Researcher: The target is the copper chaperone PCu(A)C from Sphingomonadales, possibly just one domain of it. The site combines methionine-rich strands with neighbouring loops, and the binder is a 65-residue minibinder.

Target sequence: MQMFKPIAAGVLALMLATPIAAHDFKRGTLSIAHPWTRQTAPGQANGGGFMTVSNTGKQADRLIGGSSPASTRVEIHTMSMAGGVMRMRPLPNGLPIPAGGKLELKPGSHHIMLIGLKKPLKLGTMVPLTLRFEKAGTVTVQLKVEAITYGTGAGHDH

Starting binder: DKEKKIKKLFEELFFNFFFSQPDFSEINIKSVFKEFKKYLKQLLKNGFAKEEIKEILKYMKKKYK

Folding the sequences together gives this model.
Amino acid sequence: MQMFKPIAAGVLALMLATPIAAHDFKRGTLSIAHPWTRQTAPGQANGGGFMTVSNTGKQADRLIGGSSPASTRVEIHTMSMAGGVMRMRPLPNGLPIPAGGKLELKPGSHHIMLIGLKKPLKLGTMVPLTLRFEKAGTVTVQLKVEAITYGTGAGHDH
Amino acid sequence: DKEKKIKKLFEELFFNFFFSQPDFSEINIKSVFKEFKKYLKQLLKNGFAKEEIKEILKYMKKKYK
């Protein structure tokens, strides 16, 4: 039995103004592209989360937190490395997403921490991550689990 | 160019190793090299990035003794 005629066409309408895509995650004026993490070794306690958040709106927003069923908690961190010294710290007030701009979360810089992983992250799987934004609210993305070497040479794209 | 790629991979794998210590505000990388080498050897044993990790161990020996 075909239950769909369809024609349900009528729907409209309206707002289909934003056509978009299965591969981007959206919430309000925010668009989240390329959410990924790295596979983990057995016994590794934490993982990372990386992505680009674009804001097409006229008001800034702020990434203020998140959660994932894959971990005990989610934090926003920053990291730098200079002169043989690594500095890493949590950002409890989160990170701004400028109006008309973007926030990049990438290795060696600002990033998501998945703290207290419940299972190893396996190459080729997807990990749900709910992001919390100050103005836009929450959205769940899927982090693609990439190889442990992902992004090391290629993240250098000009 | 090749050395630049290996340096970047070293930094990112060291970052992954360090994830479990969120209370640090900073650390001298040399002070934990023994533990980081153990982490790299665990990755080798599990088949992760075998050739790249061999290059990182060689880089560390040359650069940091």
């Amino acid at each position: 039995m075909q239950m769909f005629k369809p024609i349900a066409a009528g729907v409209l309408a309206l707002m289909l103004a934003t056509p978009i895509a299965a591969h981007d995650f959206k919430r309000g004026t925010l668009s989240i592209a390329h959410p990924w993490t790295r596979q983990t070794a057995p016994g590794q306690a934490n993982g990372g989360g990386f992505m680009t958040v674009s804001n097409t709106g006229k008001q800034a927003d702020r990434l203020i937190g998140g959660s994932s069923p894959a971990s005990t908690r989610v934090e926003i961190h920053t990291m730098s490395m200079a002169g043989g010294v690594m500095r890493m710290r949590p950002l409890p007030n989160g990170l701004p997403i400028p109006a008309g701009g973007k926030l990049e979360l990438k290795p060696g810089s600002h990033h998501i921490m998945l703290i207290g992983l419940k299972k190893p992250l396996k190459l080729g799987t997807m990990v749900p991550l709910t992001l919390r934004f100050e103005k836009a609210g929450t959205v769940t993305v899927q982090l693609k689990v990439e190889a442990i070497t992902y992004g090391t040479g290629a993240g250098h794209d000009h | 160019d090749k050395e630049k790629k290996i340096k970047k991979l070293f930094e990112e794998l060291f970052f992954n190793f360090f994830f479990s210590q969120p209370d640090f505000s900073e650390i001298n990388i040399k002070s934990v090299f023994k533990e980081f080498k153990k982490y790299l050897k665990q990755l080798l044993k599990n088949g992760f990035a075998k050739e790249e990790i061999k290059e990182i161990l060689k880089y560390m020996k040359k650069k940091y003794k």

Modeller: Every structure and outcome here is computed rather than measured. Each step is compared with the reference, the best design so far. Mutated residues are the binder's, and the partners they touch are the target's.

Researcher: We begin with Ile27Val/Gln42Lys/Phe48Met. Ile27 hydrogen-bonds backbone to backbone with Met86, Gln42 grazes Pro42, and Phe48 rests on Gln39 and Ile148. Is this a gain, a loss or neutral?

Modeller: A predicted gain, making it the reference. Val27 keeps the bond and Met48 keeps only Gln39. Lys42 lies against Pro42 and hydrogen-bonds to its backbone, which may help, though no mutation is isolated.

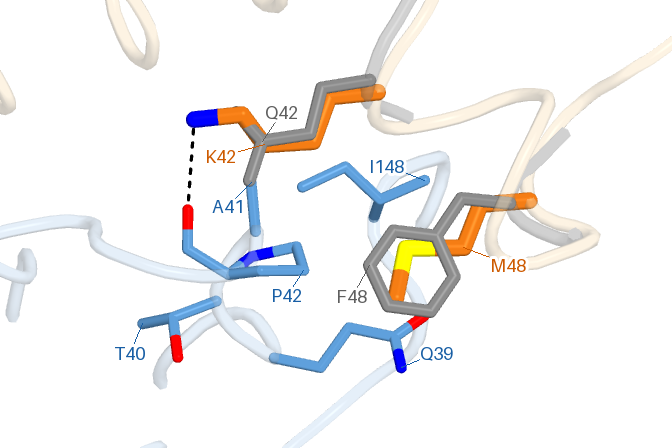
Phe48Met and Gln42Lys near target Gln39, Pro42 and Ile148, with old side chains gray, new ones orange and target residues blue. Only one of the repeated predictions is pictured each time, with dashes for its possible hydrogen bonds; the text follows the consensus of the predictions, so the two can differ.

Researcher: Tyr39, in the second helix, leans on Ala41. Does Tyr39His compromise recognition?

Modeller: Yes, in the prediction, so Tyr39 stays. Histidine only brushes Gln44, and binder Lys42 stops packing against Pro42. The smaller ring may support this loop less well.

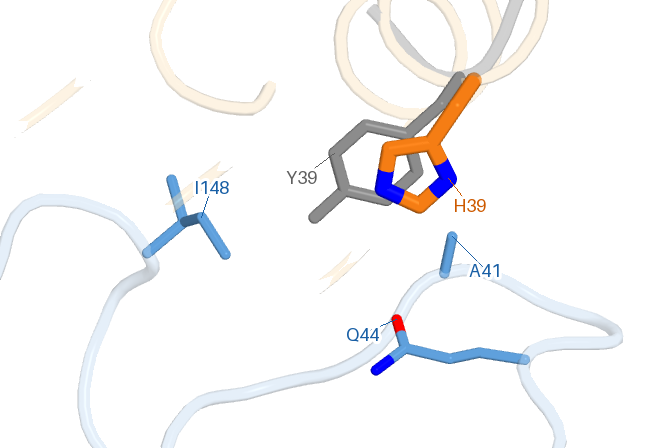
Tyr39His near target Ala41, Gln44 and Ile148.

Researcher: Glu12 forms a salt bridge with Arg38 and touches Pro107 and Thr152, while Phe24 skims Met88. What does Glu12Tyr/Phe24Tyr do?

Modeller: Predicted binding holds steady, and neither is kept. Tyr12 rests against the same three residues, perhaps offsetting the lost charge pair. Tyr24 remains peripheral.

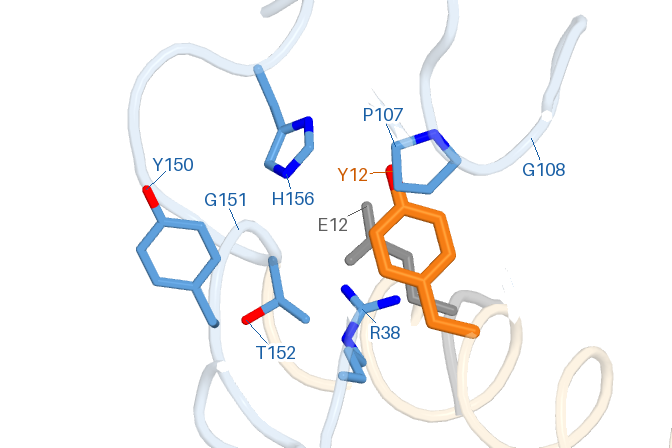
Glu12Tyr near target Arg38, Pro107 and Thr152.

Researcher: How would you label Glu12Met, at that same Arg38 partner?

Modeller: Neutral as modelled, so Glu12 remains. Methionine touches Gly151 and Thr152 and leaves Arg38 altogether, suggesting the salt bridge is dispensable.

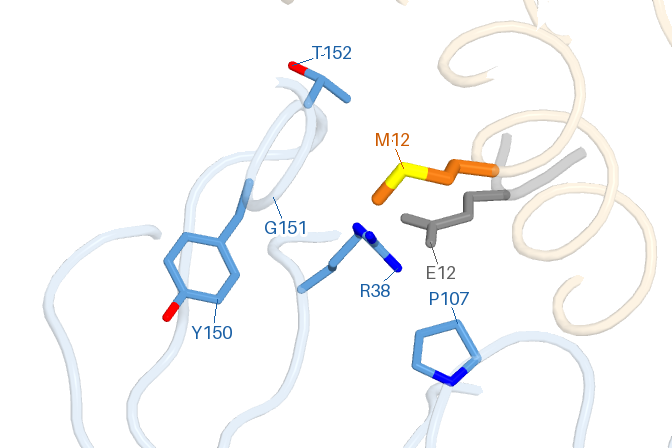
Glu12Met near target Arg38, Gly151 and Thr152.

Researcher: Ile29 contacts Met81 and shares a backbone hydrogen bond with Gly84. Binder Asn46 touches Pro42. Does Ile29Met/Asn46Arg hurt recognition?

Modeller: Yes, it is predicted to, and both are dropped. Each keeps its partners, but binder Lys42 loses hold of Pro42. Arg46 might crowd or repel that lysine, though Met29 could also be responsible.

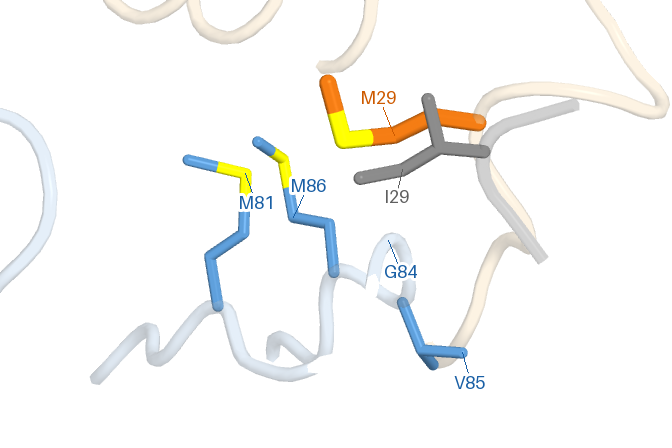
Ile29Met near target Met81, Gly84 and Met86.

Researcher: Phe15, in the first helix, sits against Phe50, Met79, Pro107 and His111. Thr comes in at a loop position where Asn28 grazes Gly84 and Val85. What does Phe15Tyr/Asn28Thr do?

Modeller: It strengthens predicted binding and becomes the reference. Tyr15 touches Met79, Met81, Met86, Pro107 and Gly108, while Thr28 stays marginal. Aromatic rings pair well with methionine, so the shifted ring may contribute.

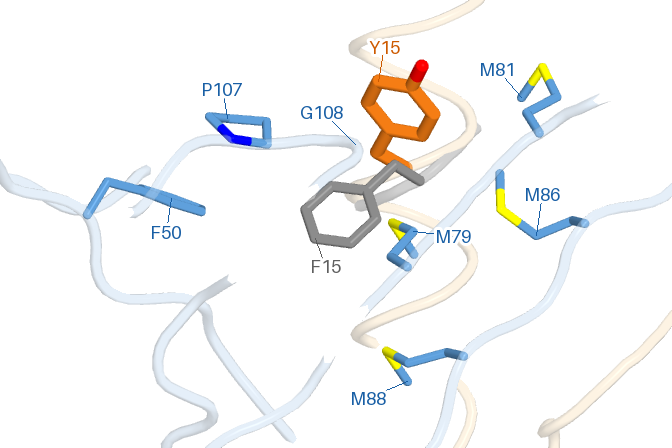
Phe15Tyr among target Met79, Met81, Met86 and Pro107.

Researcher: Tyr15Phe/Val27Ile/Lys42Gln restores three starting residues, replacing that tyrosine, the valine bonded to Met86 and the lysine on Ala41 and Pro42. Gain, loss or neutral?

Modeller: A computed loss, so the reference stands. Phe15 returns to Phe50 and His111, Ile27 keeps the backbone bond, and Gln42 finds no stable partner. Losing the lysine's hydrogen bond is one plausible cause.

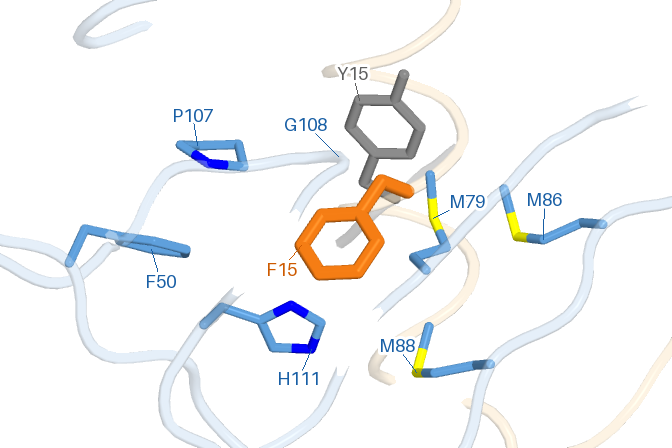
Tyr15Phe near target Phe50, Met79 and His111.

Researcher: Ile29 holds Met81 and Gly84, and Lys42 holds Ala41 and Pro42. Does Ile29Asp/Lys42Arg compromise recognition?

Modeller: Yes, modelled recognition suffers, and neither carries forward. Asp29 has no lasting contact, and Arg42 only skims the loop. A carboxylate suits a methionine surface poorly, but either mutation could matter.

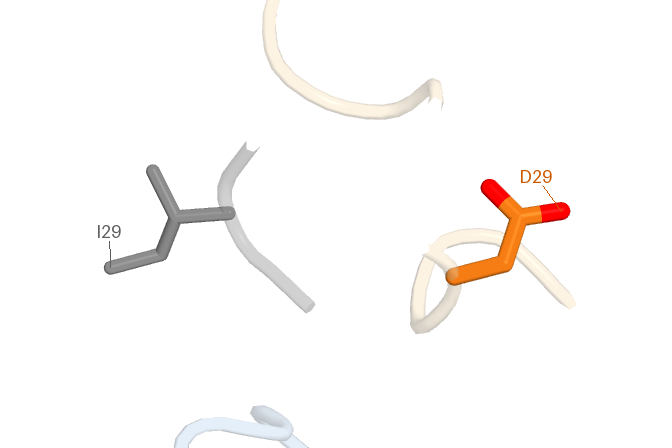
Ile29Asp, with the old binder laid onto the new pose and no target residue close enough to draw.

Researcher: Phe19 contacts Gly48, Phe50, Met79, Met88, His111 and Met113, and hydrogen-bonds through backbone to target Asn46. What does Phe19Ile do?

Modeller: Predicted binding strengthens, giving a new reference. Isoleucine keeps Phe50, Met79, His111 and Met113 and adds Gly47. Binder Gln21 takes over bonding to target Asn46, and binder Asn16 reaches Arg38. A compact hydrophobic side chain may let the helix settle better.

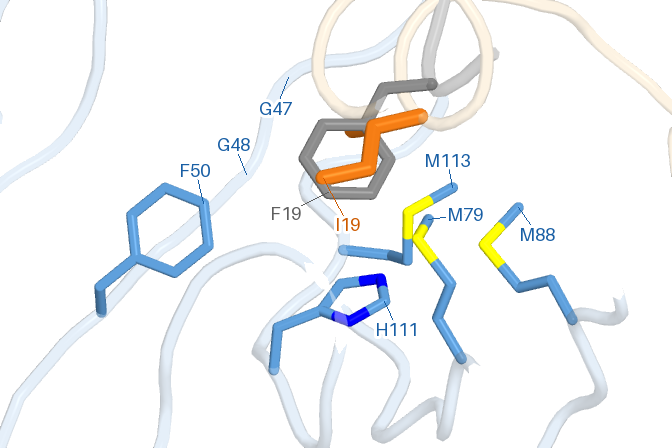
Phe19Ile among target Phe50, Met79, His111 and Met113.

Researcher: Asn16Leu/Gln21His changes those partners of target Arg38 and Asn46. Which label applies?

Modeller: Loss, by the prediction, so both are discarded. Leu16 touches Arg38 and Ile148, but His21 lacks the hydrogen bond and binder Ile19 leaves Met79. The original polar pair may position the helix better.

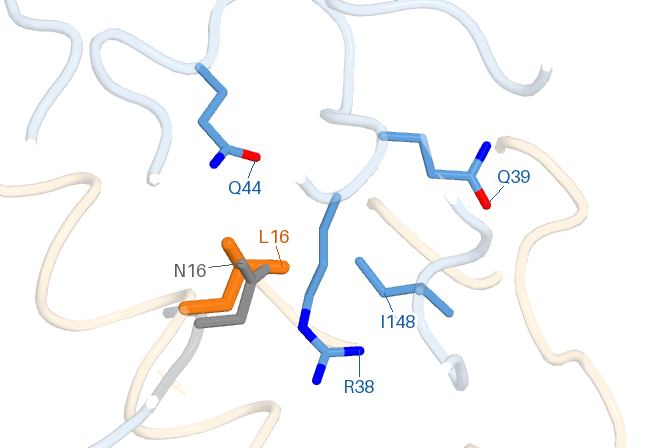
Asn16Leu near target Arg38 and Ile148.

Researcher: Phe18 covers Met79, Met86 and Met88, and Thr28 touches Val85. Does Phe18Met/Thr28Val impair recognition?

Modeller: No, computed recognition is unaffected, and the reference stays. Met18 keeps only Met86, and Val28 is marginal. Binder Ile29 regains contacts with Met81 and Gly84, perhaps compensating.

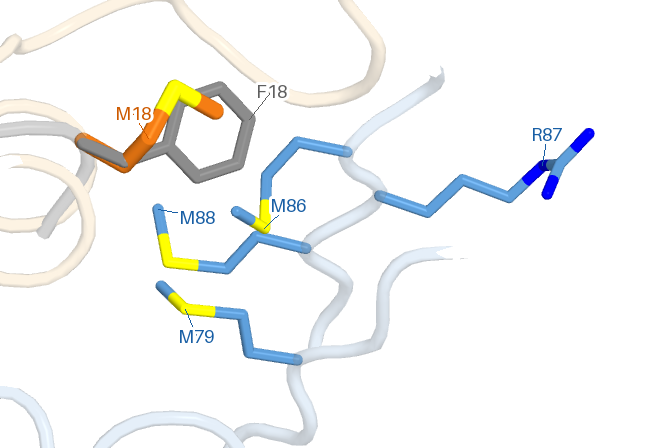
Phe18Met near target Met79, Met86 and Met88.

Researcher: Ser20 touches Gln44, Val27 bonds to Met86, and Glu52 touches Thr149. What does Ser20Tyr/Val27Met/Glu52Gln do?

Modeller: It weakens predicted binding sharply and is set aside. Met27 and Gln52 keep their contacts. Tyr20 extends to Gly47 and Gly48, while binder Ile19 loses Gly47 and Tyr15 loses Pro107. The bulky ring may displace the helix, though it isn't tested alone.

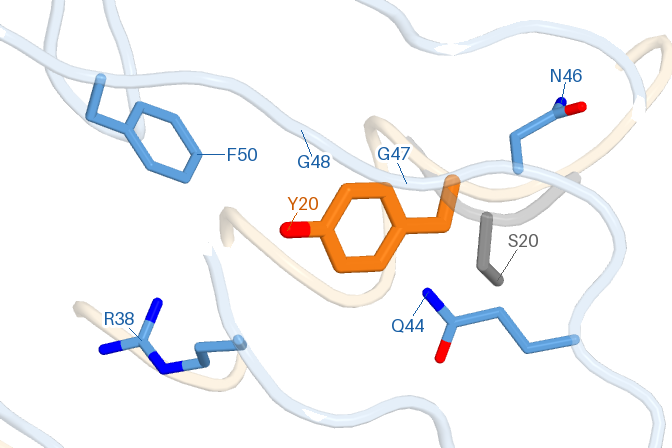
Ser20Tyr near target Gln44, Gly47 and Gly48.

Researcher: Tyr15 lies on Met79, Met86, Pro107 and Gly108, Ile19 sits in the Phe50 patch, and Ser25 shares a backbone bond with Met88. How does Tyr15Phe/Ile19Phe/Ser25Asp rate?

Modeller: As a predicted loss, so none is adopted. Phe15 and Asp25 keep those contacts, but Phe19 gives up Gly47 and His111, and binder Asn16 leaves Arg38. That fits the earlier preference for isoleucine without proving the cause.

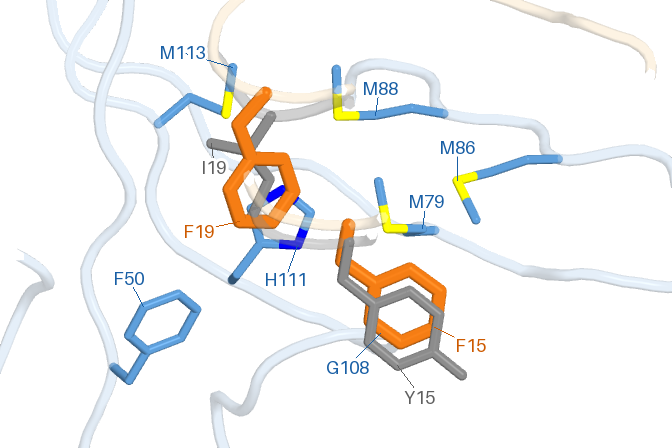
Ile19Phe and Tyr15Phe near target Phe50, Met79 and Met113.

Researcher: Phe24 only skims Met88. Does Phe24Gly compromise recognition?

Modeller: No, the modelled result is much the same, and Phe24 stays. Glycine also grazes Met88, so the ring seems to contribute little in this pose.

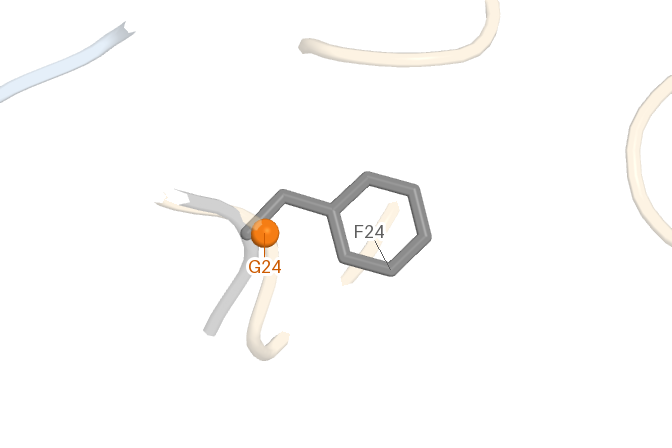
Phe24Gly, with no target residue close enough to draw.

Researcher: Ile19 fills the patch around Phe50, and Leu43 touches Ala41 and Ile148. What does Ile19Ser/Leu43Tyr do?

Modeller: Binding is expected to weaken, so the reference holds. Tyr43 adds hydrogen bonds to Gln44 and the backbone of Gln39 and Ala41, but Ser19 touches only Met88 and Met113. Those bonds probably cannot repay the lost hydrophobic packing.

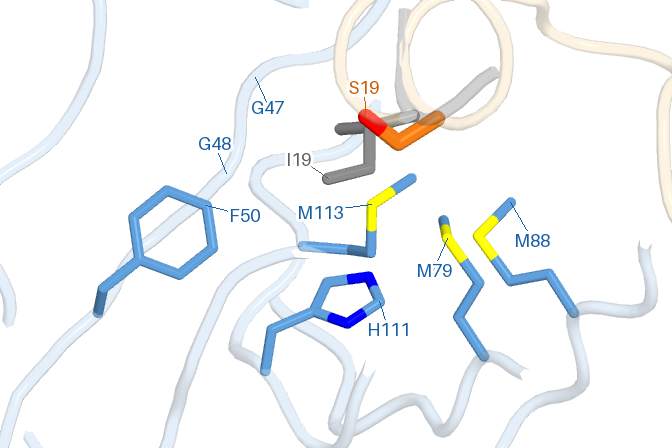
Ile19Ser near target Phe50, Met88 and Met113.

Researcher: Glu26 touches Val85 and forms a salt bridge with Arg87, while Glu52 rests on Thr149. Is Glu26Asp/Glu52Ser a gain, a loss or neutral?

Modeller: A computed gain, and the new reference. Asp26 pairs with both Arg87 and Arg89, while Ser52 only brushes Thr149. Binder Phe24 settles onto His77, Met88 and Met113 as Ser25 loses its backbone bond. This loop rearrangement may help.

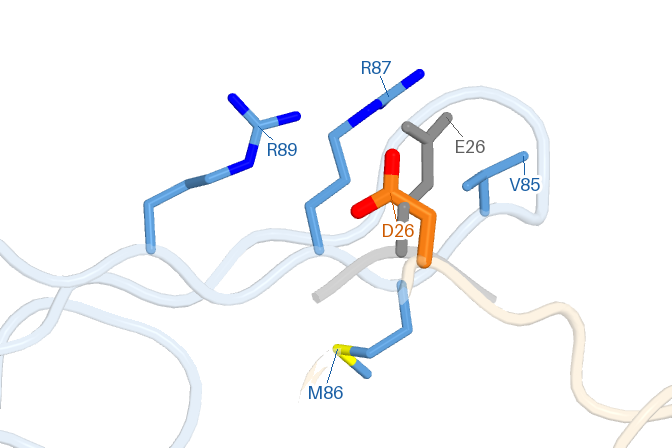
Glu26Asp near target Val85, Arg87 and Arg89.

Researcher: Does Asp26Glu alone, changing the partner of those two arginines, compromise recognition?

Modeller: No, predicted recognition is about equal, and Asp26 stays. The Arg89 bridge and binder Phe24's packing disappear, while Ser25's bond returns. Either loop arrangement seems workable, so aspartate cannot take sole credit for the previous gain.

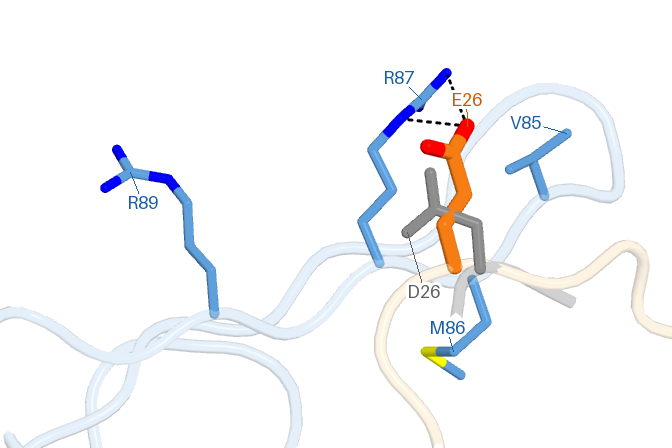
Asp26Glu near target Arg87 and Arg89.

Researcher: Ser25 now has no stable partner, and Tyr39 grazes Gln44 and Ile148. What does Ser25Ala/Tyr39Phe do?

Modeller: Nothing notable in the prediction, and neither is kept. Ala25 stays free and Phe39 skims Gln44. Given the histidine result, a large ring may matter more at 39 than its hydroxyl.

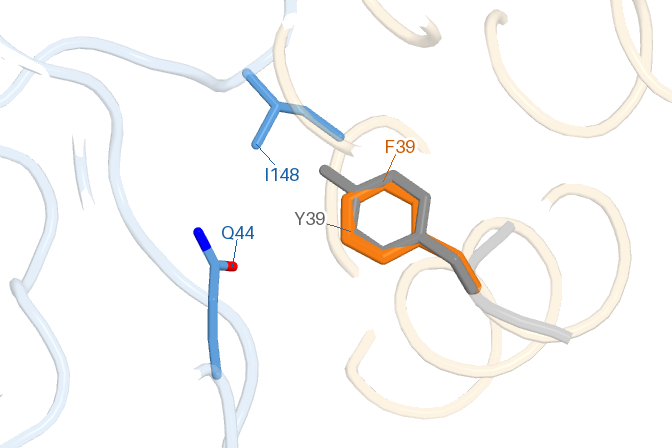
Tyr39Phe near target Gln44 and Ile148.

Researcher: Which design is best overall?

Modeller: The one carrying Phe15Tyr/Phe19Ile/Glu26Asp/Ile27Val/Asn28Thr/Gln42Lys/Phe48Met/Glu52Ser. It is predicted to bind far better than the start, with a confidently modelled interface.

Final binder: DKEKKIKKLFEELFYNFFISQPDFSDVTIKSVFKEFKKYLKKLLKNGMAKESIKEILKYMKKKYK

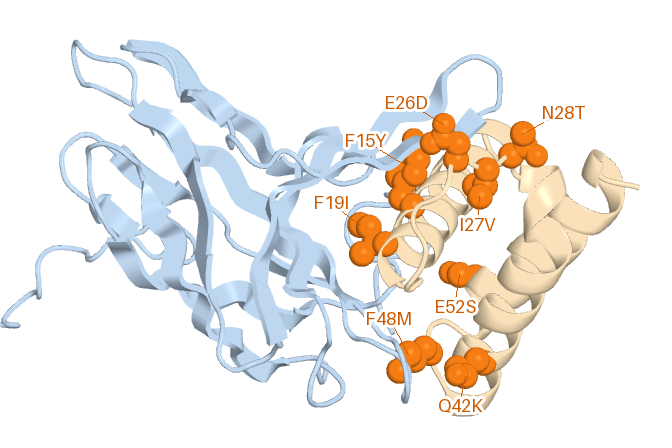
The final complex, target pale blue and binder pale orange, with side chains that differ from the start as orange spheres.

Researcher: What does this target want from a binder?

Modeller: The predictions favor a hydrophobic face on the first helix, with Tyr15 and Phe18 over the target's methionines and compact Ile19 against Phe50, His111 and Met113. Ile19 has the clearest support, having been tested alone. In the binder's loop, they favor an acid at 26 facing Arg87 and a backbone bond from 27 to Met86. The second helix does well with a large aromatic at 39 and Lys42 on the backbone of target Pro42. Positions 12 and 24 appear tolerant.

They disfavor histidine at 39 and phenylalanine at 19. With less certainty, since these came in combinations, they argue against bulk at 20, serine at 19, aspartate at 29, and replacing Lys42 or the polar pair Asn16 and Gln21.